Scientist: The target is an anti-sigma-B factor antagonist from Nocardioides, possibly just one domain: MGTDTLATATTATPDGCRFSVVGELDLASVRALRARWSEALVGAPRRLDLDLAGLTFLDATGLGTILWCRQRALAVGLGCRVVAASPSAVRIMRLTGTHVLLVEDPPARLSRPAGAAAPGSDG

The starting binder is an antibody Fv: VH: QVQLVESGGGVVQPGRSLRLSCAASGFTFSDYAMHWVRQAPGKGLEWVAVISYNGSVKSYIESVKGRFTISRDNSKNTLYLQMNSLRVEDTAVYYCALLRALPPDGSFNWGQGTLVTVSS VL: DVVMTQSPLSLAVTLGQPASISCRSTQSSLDDDGYFFRNWFQQRPGQSPRRLIYKGSNRASGVPDRFSGSESGTDFTLKISRVEAEDVGLYYCMQMLVLSGTFGQGTKVEIK

Structure prediction before any mutation:
């Protein structure tokens, strides 16, 4: 049911794993994506990269879920970047200014959260 | 074939420290997160801690936070659990464990365990 | 914060009869924290645990077909269609997230 419009696959790469997303990513399919991503994170080696070349549709809800996927991977010490994107995915990334998804992952151990309190305010 | 061999268990008094080791072979140790799981005598299994493949992320159950430290040495294919300020309730067989997602159905491997007894 | 409640905690079964063990998570659904990697483990006396069921319903390699798993919402169940003498032991459900895992209390299965 939840996979009618969205398919995913995880494959090994020399650097870790690639998680491919094919079809439509919107409100109707974001739950399926979150479930499959969370499953793919468990036991993944080194990194889990996003391949969005097969996305035929992506809206703001879907993009928010892609950002969520990346945050989850970084939080558990895995690398994550978008390694390919369809024209639909590129368009919404440009419209929303989220092309940062194509930037190399920051060092999670030493990075400071965006919008966090100034250094020295942690307790 | 995956092998996980725990060592370092023993009898210690409350308040003392002990360091457990887990020697790993049969897989690329530096690719994967590693876990510690324990089982008190006559009791159930309890997950204790995890460490990411490169050691950058560690997580613990609440009852051991501040007392236990998980670590790894990827050059020696060895996982560690430093246990400080030991309590009687830490008495258990400690297992190291490996979960892999990929080939082809994933796997969950356990060591034979090492017994830690905390008693006066 | 996740609690796994296993029922029953002890089960005495006549040889050849079915057995059913259930597990309930305090997490209400997959949409709270994403998908949980759900397992069942068997621990025979004096042995390390071995996995019977993974991802809720898939039998691990080498596990007899008399074992089956199912899940519905926050509940998941292990069934043994015909209990054999070698099935004596402890059975644990387990729910895995990315940085944590939670076991049920265990169910002792014995032959009466």
């Amino acid at each position: 049911m939840g996979t009618d419009t969205l398919a995913t696959a995880t494959t090994a790469t020399p650097d870790g794993c690639r998680f491919s997303v094919v079809g439509e990513l919107d409100l109707a399919s974001v739950r399926a994506l979150r479930a499959r991503w969370s499953e793919a994170l468990v036991g993944a080696p080194r990194r889990l990269d996003l391949d969005l070349a097969g996305l035929t549709f992506l809206d703001a809800t879907g993009l928010g879920t892609i950002l969520w996927c990346r945050q989850r991977a970084l939080a558990v010490g895995l690398g994550c970047r978008v390694v390919a994107a369809s024209p639909s995915a590129v368009r919404i990334m440009r419209l929303t200014g989220t092309h940062v998804l194509l930037v190399e992952d920051p060092p999670a151990r030493l990075s400071r959260p965006a919008g966090a309190a100034a250094p020295g305010s942690d307790g | 074939q995956v092998q996980l061999v725990e060592s370092g268990g023993g009898v210690v008094q409350p308040g003392r420290s002990l360091r457990l080791s887990c020697a790993a072979s049969g897989f690329t140790f530096s690719d994967y997160a590693m876990h510690w799981v324990r089982q008190a005598p006559g009791k159930g299994l309890e997950w204790v801690a995890v460490i990411s493949y490169n050691g950058s992320v560690k997580s613990y159950i609440e009852s051991v936070k501040g007392r236990f430290t998980i670590s790894r040495d990827n050059s020696k294919n060895t996982l560690y659990l430093q246990m400080n300020s030991l309590r009687v309730e830490d008495t258990a067989v400690y297992y190291c464990a490996l979960l892999r997602a990929l080939p082809p159905d994933g796997s969950f491997n356990w060591g034979q365990g090492t017994l830690v007894t905390v008693s006066s | 914060d996740v609690v796994m409640t296993q029922s029953p905690l002890s089960l005495a079964v006549t040889l050849g009869q079915p057995a059913s063990i259930s597990c309930r998570s305090t997490q209400s659904s997959l949409d709270d924290d994403g998908y949980f990697f759900r397992n069942w483990f068997q621990q025979r006396p004096g042995q390390s645990p071995r996995r019977l069921i993974y991802k809720g319903s898939n039998r691990a390699s080498g596990v007899p077909d008399r074992f089956s798993g199912s899940e519905s919402g926050t509940d998941f169940t292990l069934k043994i269609s015909r209990v054999e003498a070698e099935d004596v032991g402890l059975y644990y459900c387990m729910q895995m997230l990315v940085l944590s895992g939670t076991f049920g209390q265990g169910t002792k299965v014995e032959i009466k």

Numbering runs sequentially along each chain. HC and LC mark the antibody's heavy and light chains, and unmarked residues are the target's. Where does the antibody sit?

Colleague: Every structure and outcome here is computed, not measured. The site centers on two target loops, Val42 to Arg46 and Gly77 to Leu78, with neighboring helices and strands. HC Asp31 forms a salt bridge with Arg46, HC Tyr32 lies against Pro45, and HC Ala101 makes a backbone hydrogen bond with Gly43. Hydrophobic residues from both chains cover Val42 and Val76, while LC Lys55 pairs with Glu39. This design is our first baseline.

Scientist: What does HC Tyr53→Ser/HC Ala101→Leu do?

Colleague: Predicted affinity decreases sharply. The CDR-H2 tyrosine rests against Arg46 and Leu78, and the CDR-H3 alanine against Gly43, but the variant has no reliable pose. Losing the ring or crowding the loop could each be responsible.

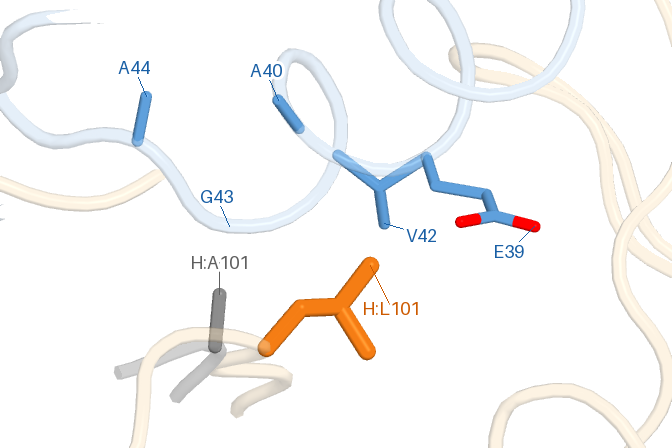
HC Ala101→Leu near target Val42, Gly43 and Ala44, with the old side chain gray, the new one orange and the target blue. Only one of the repeated predictions is pictured each time, with dashes for its possible hydrogen bonds; some don't hold up in repeat predictions, and the text doesn't count them.

Scientist: And HC Ser56→Thr, in CDR-H2?

Colleague: Predicted binding is essentially unchanged. Both residues only graze Gly77, so the added methyl seems to matter little.

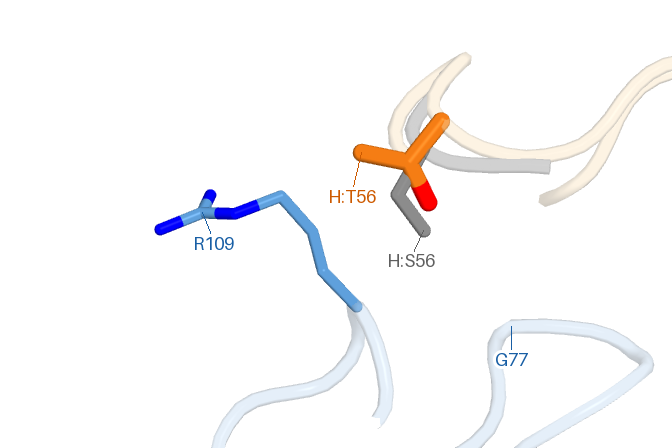
HC Ser56→Thr with target Gly77 and Arg109.

Scientist: How about HC Ser52→Pro/HC Leu102→Phe?

Colleague: That is a poorer predicted binder. In CDR-H2, serine brushes Val76 and Gly77, proline only Val76. In CDR-H3, phenylalanine keeps leucine's contacts with Thr10 and Cys17 but trades Ala12 for Thr11. The LC Lys55 salt bridge also goes. Either proline's rigidity or the ring's bulk might be the cost.

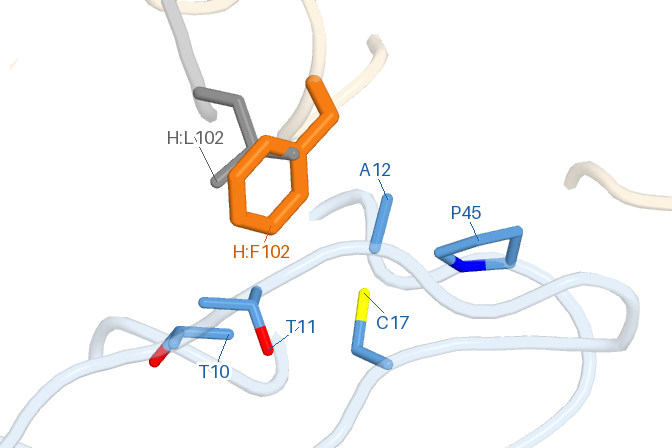
HC Leu102→Phe beside target Thr10, Thr11, Ala12 and Cys17.

Scientist: What happens with HC Tyr32→Leu, in CDR-H1?

Colleague: Predicted binding is weaker. Both side chains contact Pro45, but aromatic faces stack well on proline, and branched leucine is probably a less suitable partner.

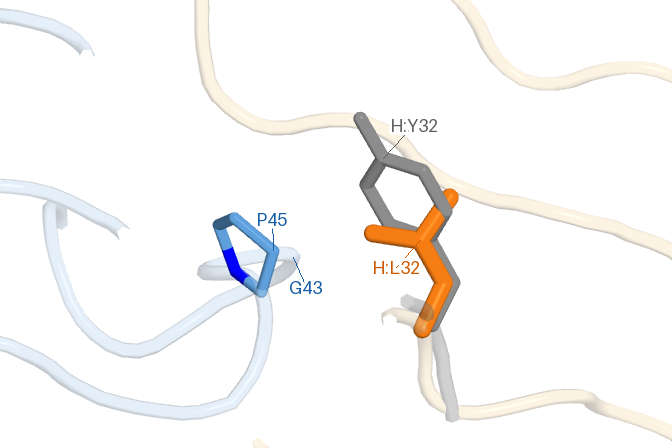
HC Tyr32→Leu near target Gly43 and Pro45.

Scientist: What about LC Phe37→Leu, in CDR-L1?

Colleague: Predicted affinity increases, and this becomes the baseline. Leucine keeps phenylalanine's contact with Val42 and adds Glu39. Elsewhere, LC Asp33 gains a salt bridge to Arg72, while LC Lys55 loses its own to Glu39. The smaller, more flexible side chain may let the loop settle more snugly.

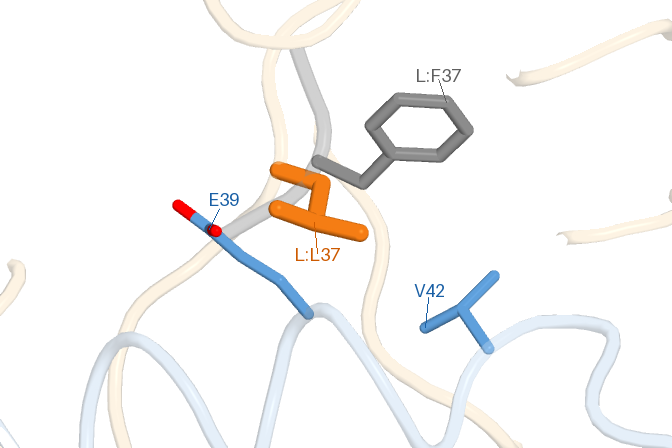
LC Phe37→Leu beside target Glu39 and Val42.

Scientist: What comes of HC Ser52→Arg?

Colleague: It is predicted to diminish binding greatly. Serine sits at the edge of Val76 and Gly77, and with arginine no dependable pose emerges. A long, charged side chain probably cannot fit there.

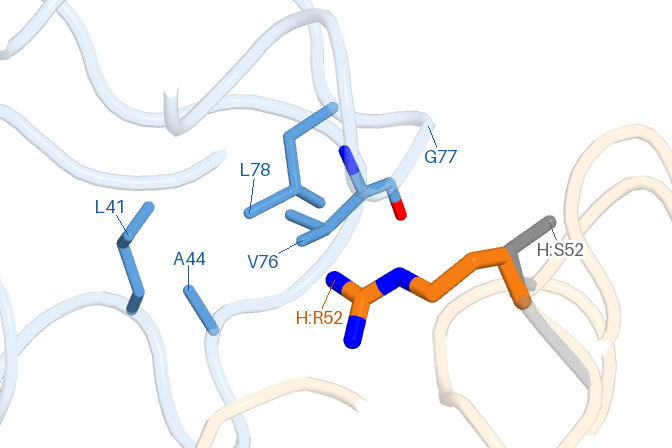
HC Ser52→Arg, overlaid on the earlier pose, near target Val76, Gly77 and Leu78.

Scientist: And HC Ser52→Asn/HC Leu99→Asp?

Colleague: Predicted binding is much weaker. Asparagine gains a hydrogen bond to Gly77's backbone, but aspartate hardly reaches Val42, which the CDR-H3 leucine covers. The pose moves, separating HC Tyr53 from Leu78 and HC Val57 from Gly77, and breaking HC Ala101's hydrogen bond. A charge beside hydrophobic Val42 is a plausible cause, though this step doesn't isolate it.

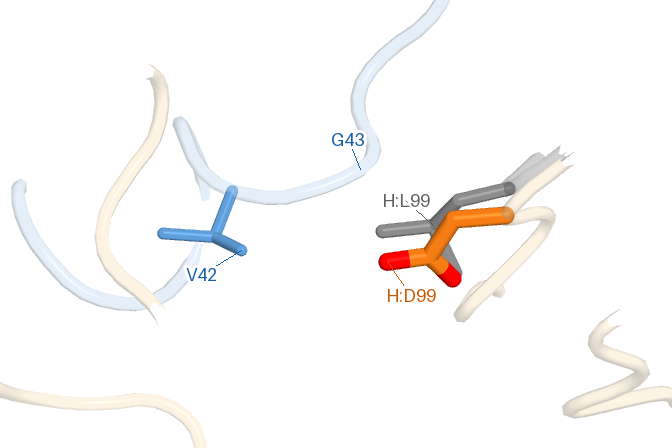
HC Leu99→Asp near target Val42 and Gly43, with the old binder overlaid on the new pose.

Scientist: How does HC Val57→Ile fare?

Colleague: Predicted affinity decreases. This CDR-H2 valine lies against Val76 and Gly77, whereas isoleucine keeps only Val76. The extra carbon may spoil a close fit against the backbone.

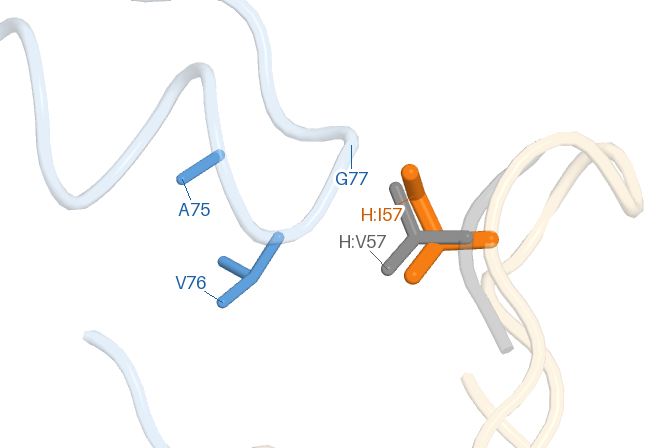
HC Val57→Ile near target Ala75, Val76 and Gly77.

Scientist: What about LC Met96→Gln, in CDR-L3?

Colleague: Predicted affinity holds about level. Both residues merely skim Val42, which may be why a polar group is tolerated. LC Asp33's salt bridge disappears without evident cost.

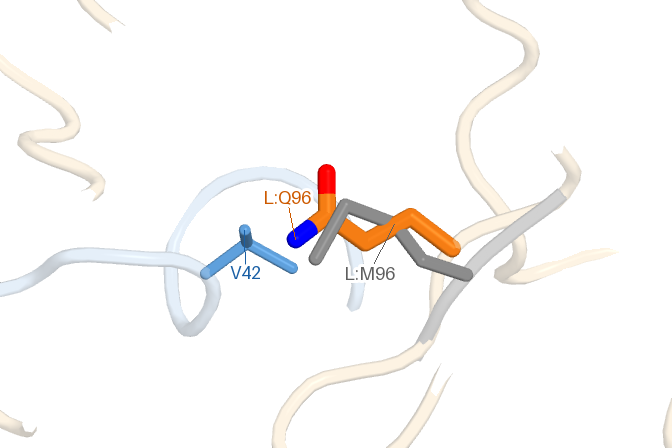
LC Met96→Gln near target Val42, with the old binder overlaid on the new pose.

Scientist: And HC Ala101→Ile/LC Gly34→Phe?

Colleague: The pair makes a poorer predicted binder. Isoleucine adds Ala40 and Val42 to the Gly43 contact but loses the backbone hydrogen bond. In CDR-L1, glycine's faint contacts with Ser38 and Trp68 give way to an equally faint one with Arg34. As with leucine earlier, bulk at HC 101 may disturb the close approach, but both cases involve a second change.

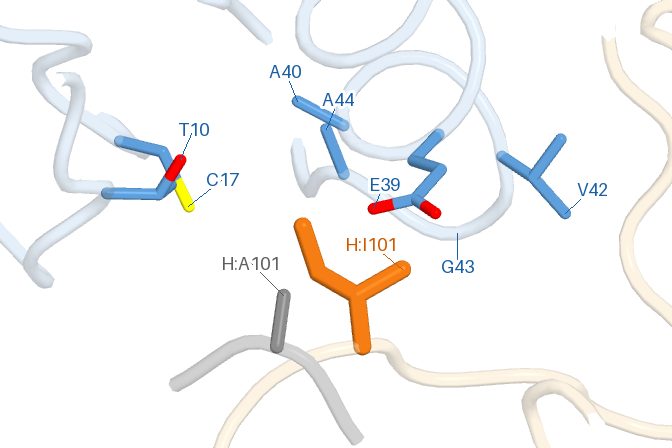
HC Ala101→Ile beside target Ala40, Val42 and Gly43.

Scientist: What does HC Tyr32→Asn/LC Tyr35→Phe give?

Colleague: Weaker predicted binding. Asparagine only brushes Gly43 and Pro45, while the CDR-L1 phenylalanine keeps tyrosine's contact with Ala35. Given the earlier leucine result, I suspect the missing ring at HC 32, though the lost LC hydroxyl could contribute.

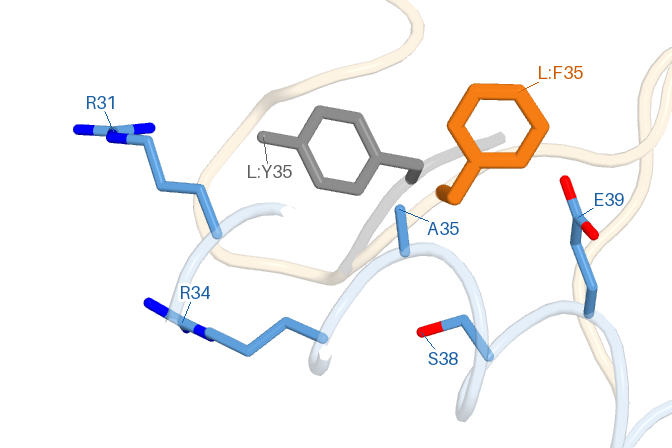
LC Tyr35→Phe near target Arg34, Ala35 and Glu39.

Scientist: How about HC Arg100→Met, in CDR-H3?

Colleague: It is predicted to diminish binding. Either residue scarcely meets Gly43, and HC Leu99 actually gains contact there, so the contacts don't explain the loss.

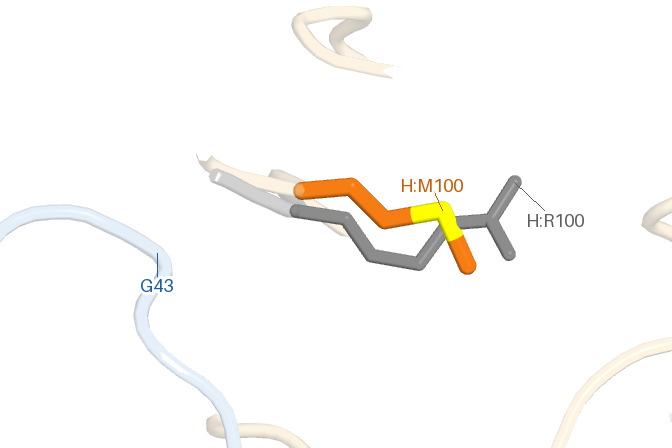
HC Arg100→Met near target Gly43, with the old binder overlaid on the new pose.

Scientist: And LC Leu30→Asp, in CDR-L1?

Colleague: Predicted binding stays much the same. Leucine rests on Arg31, whereas aspartate finds no stable partner. As the pose shifts, LC Tyr35 picks up Arg34 and LC Asp33 loses its salt bridge. The leucine contact looks dispensable, or is compensated.

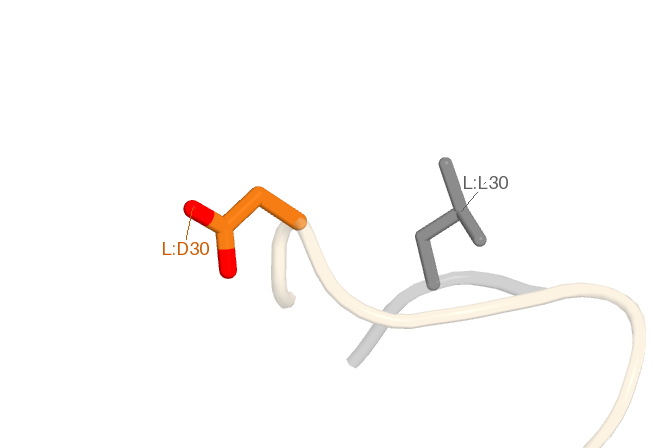
LC Leu30→Asp, with the old binder overlaid on the new pose and no target residue close enough to draw.

Scientist: What happens with HC Arg100→Gln?

Colleague: Predicted affinity decreases. The light touch on Gly43 remains, HC Leu99 again gains contact there, and LC Asp33's salt bridge goes. Since both polar and hydrophobic replacements fall short, arginine may contribute through its charge or by shaping CDR-H3.

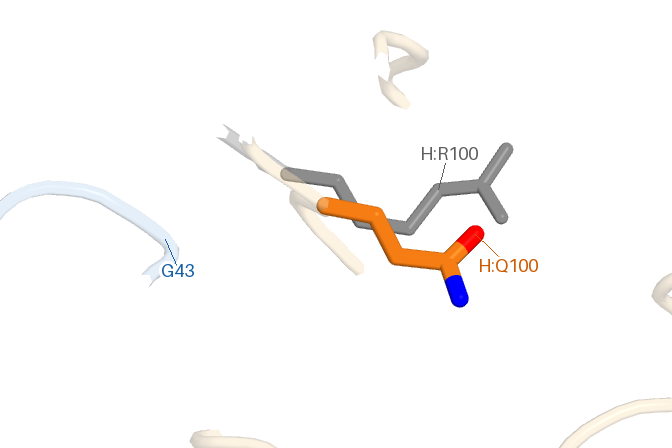
HC Arg100→Gln near target Gly43.

Scientist: What about LC Asn58→Lys/LC Leu97→Ser?

Colleague: Together they are predicted to boost binding, and both enter the baseline. LC 58, in CDR-L2, has no lasting target contact before or after, and LC 97, in CDR-L3, only grazes Val42 either way. The pose shifts, however: HC Leu99 gains Gly43, HC Pro103 gains Thr10 and Thr11, and HC Leu102 leaves Ala12 and Cys17. The benefit looks indirect, and neither change can be credited alone.

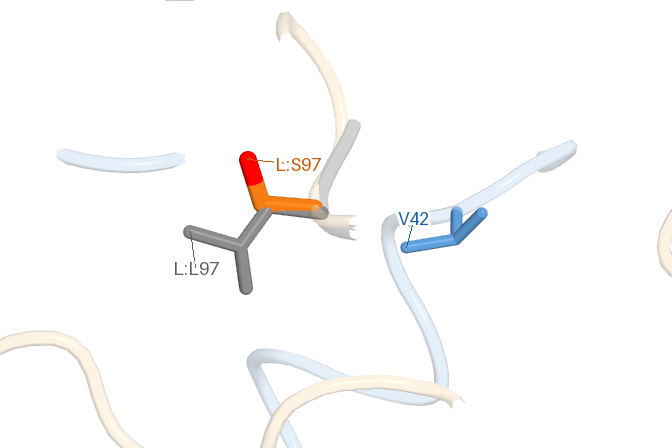
LC Leu97→Ser near target Val42, with the old binder overlaid on the new pose.

Scientist: And HC Tyr53→Phe/HC Asn54→Arg?

Colleague: Predicted affinity hardly moves. Phenylalanine keeps the contacts with Arg46 and Leu78, suggesting the hydroxyl is unnecessary. Neither residue at HC 54 engages the target steadily. The pose shifts, and HC Pro103 loses a contact with Cys17.

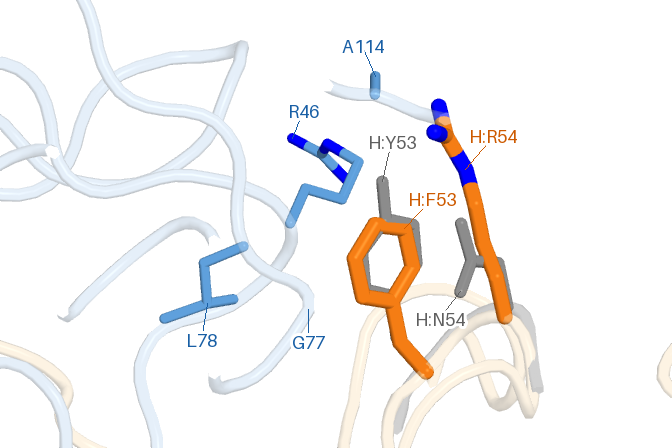
HC Tyr53→Phe/HC Asn54→Arg near target Arg46, Gly77 and Leu78.

Scientist: How does LC Gly34→Trp/LC Leu99→Gln fare?

Colleague: Predicted binding is weaker. Where glycine skims Arg34, Ala35 and Ser38, tryptophan lies against Arg72. The CDR-L3 glutamine keeps leucine's Val76 contact and adds a hydrogen bond to Ala75's backbone. But the pose moves, with HC Leu99 losing Gly43 and HC Pro103 losing Thr11 and Cys17. The new contacts may come at CDR-H3's expense, through either change.

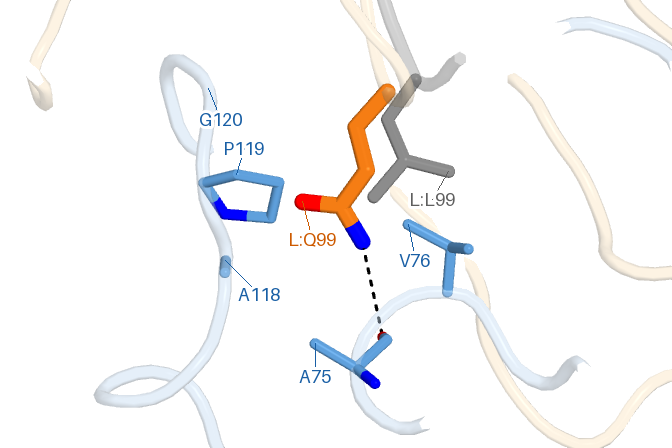
LC Leu99→Gln near target Ala75 and Val76.

Scientist: Which design comes out best overall?

Colleague: The one carrying LC Phe37→Leu/LC Asn58→Lys/LC Leu97→Ser. It is a far better predicted binder than the start, although its modelled interface is only moderately confident.

Its sequences are: VH: QVQLVESGGGVVQPGRSLRLSCAASGFTFSDYAMHWVRQAPGKGLEWVAVISYNGSVKSYIESVKGRFTISRDNSKNTLYLQMNSLRVEDTAVYYCALLRALPPDGSFNWGQGTLVTVSS VL: DVVMTQSPLSLAVTLGQPASISCRSTQSSLDDDGYFLRNWFQQRPGQSPRRLIYKGSKRASGVPDRFSGSESGTDFTLKISRVEAEDVGLYYCMQMSVLSGTFGQGTKVEIK

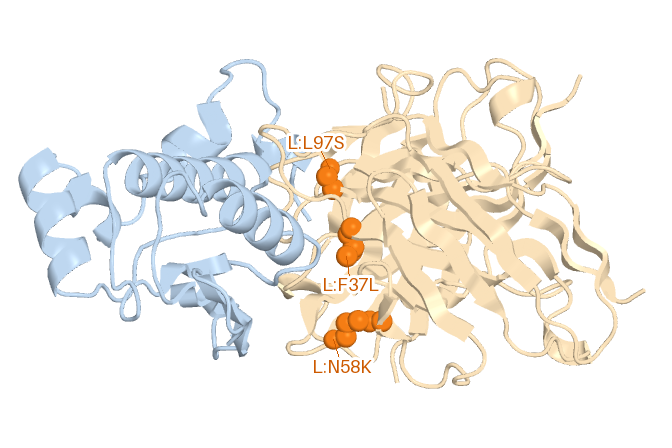
The whole final complex, with the target pale blue, the binder pale orange and side chains that differ from the start as orange spheres.

Scientist: So what does this target want from a binder?

Colleague: The predictions favor hydrophobic cover for Val42 and Val76. In the best design, HC Leu99, LC Leu37, LC Met96 and LC Val98 surround Val42, while HC Val57, LC Val98 and LC Leu99 meet Val76. Fit seems to count more than size, with leucine beating phenylalanine at LC 37 and valine beating isoleucine at HC 57.

They also favor tyrosine at HC 32 against Pro45, an aromatic ring at HC 53 against Arg46 and Leu78, and arginine at HC 100. Lysine at LC 58 and serine at LC 97 help as a pair, in a pose where HC Pro103 rests on Thr10, Thr11 and Cys17. HC Asp31 and LC Lys55 form salt bridges with Arg46 and Glu39, though neither is tested directly.

Avoid arginine at HC 52, and be wary of any replacement for that serine. On the less certain evidence of paired changes, keep HC 101 small enough to preserve its backbone bond with Gly43, keep charge out of HC 99, and keep large rings out of LC 34.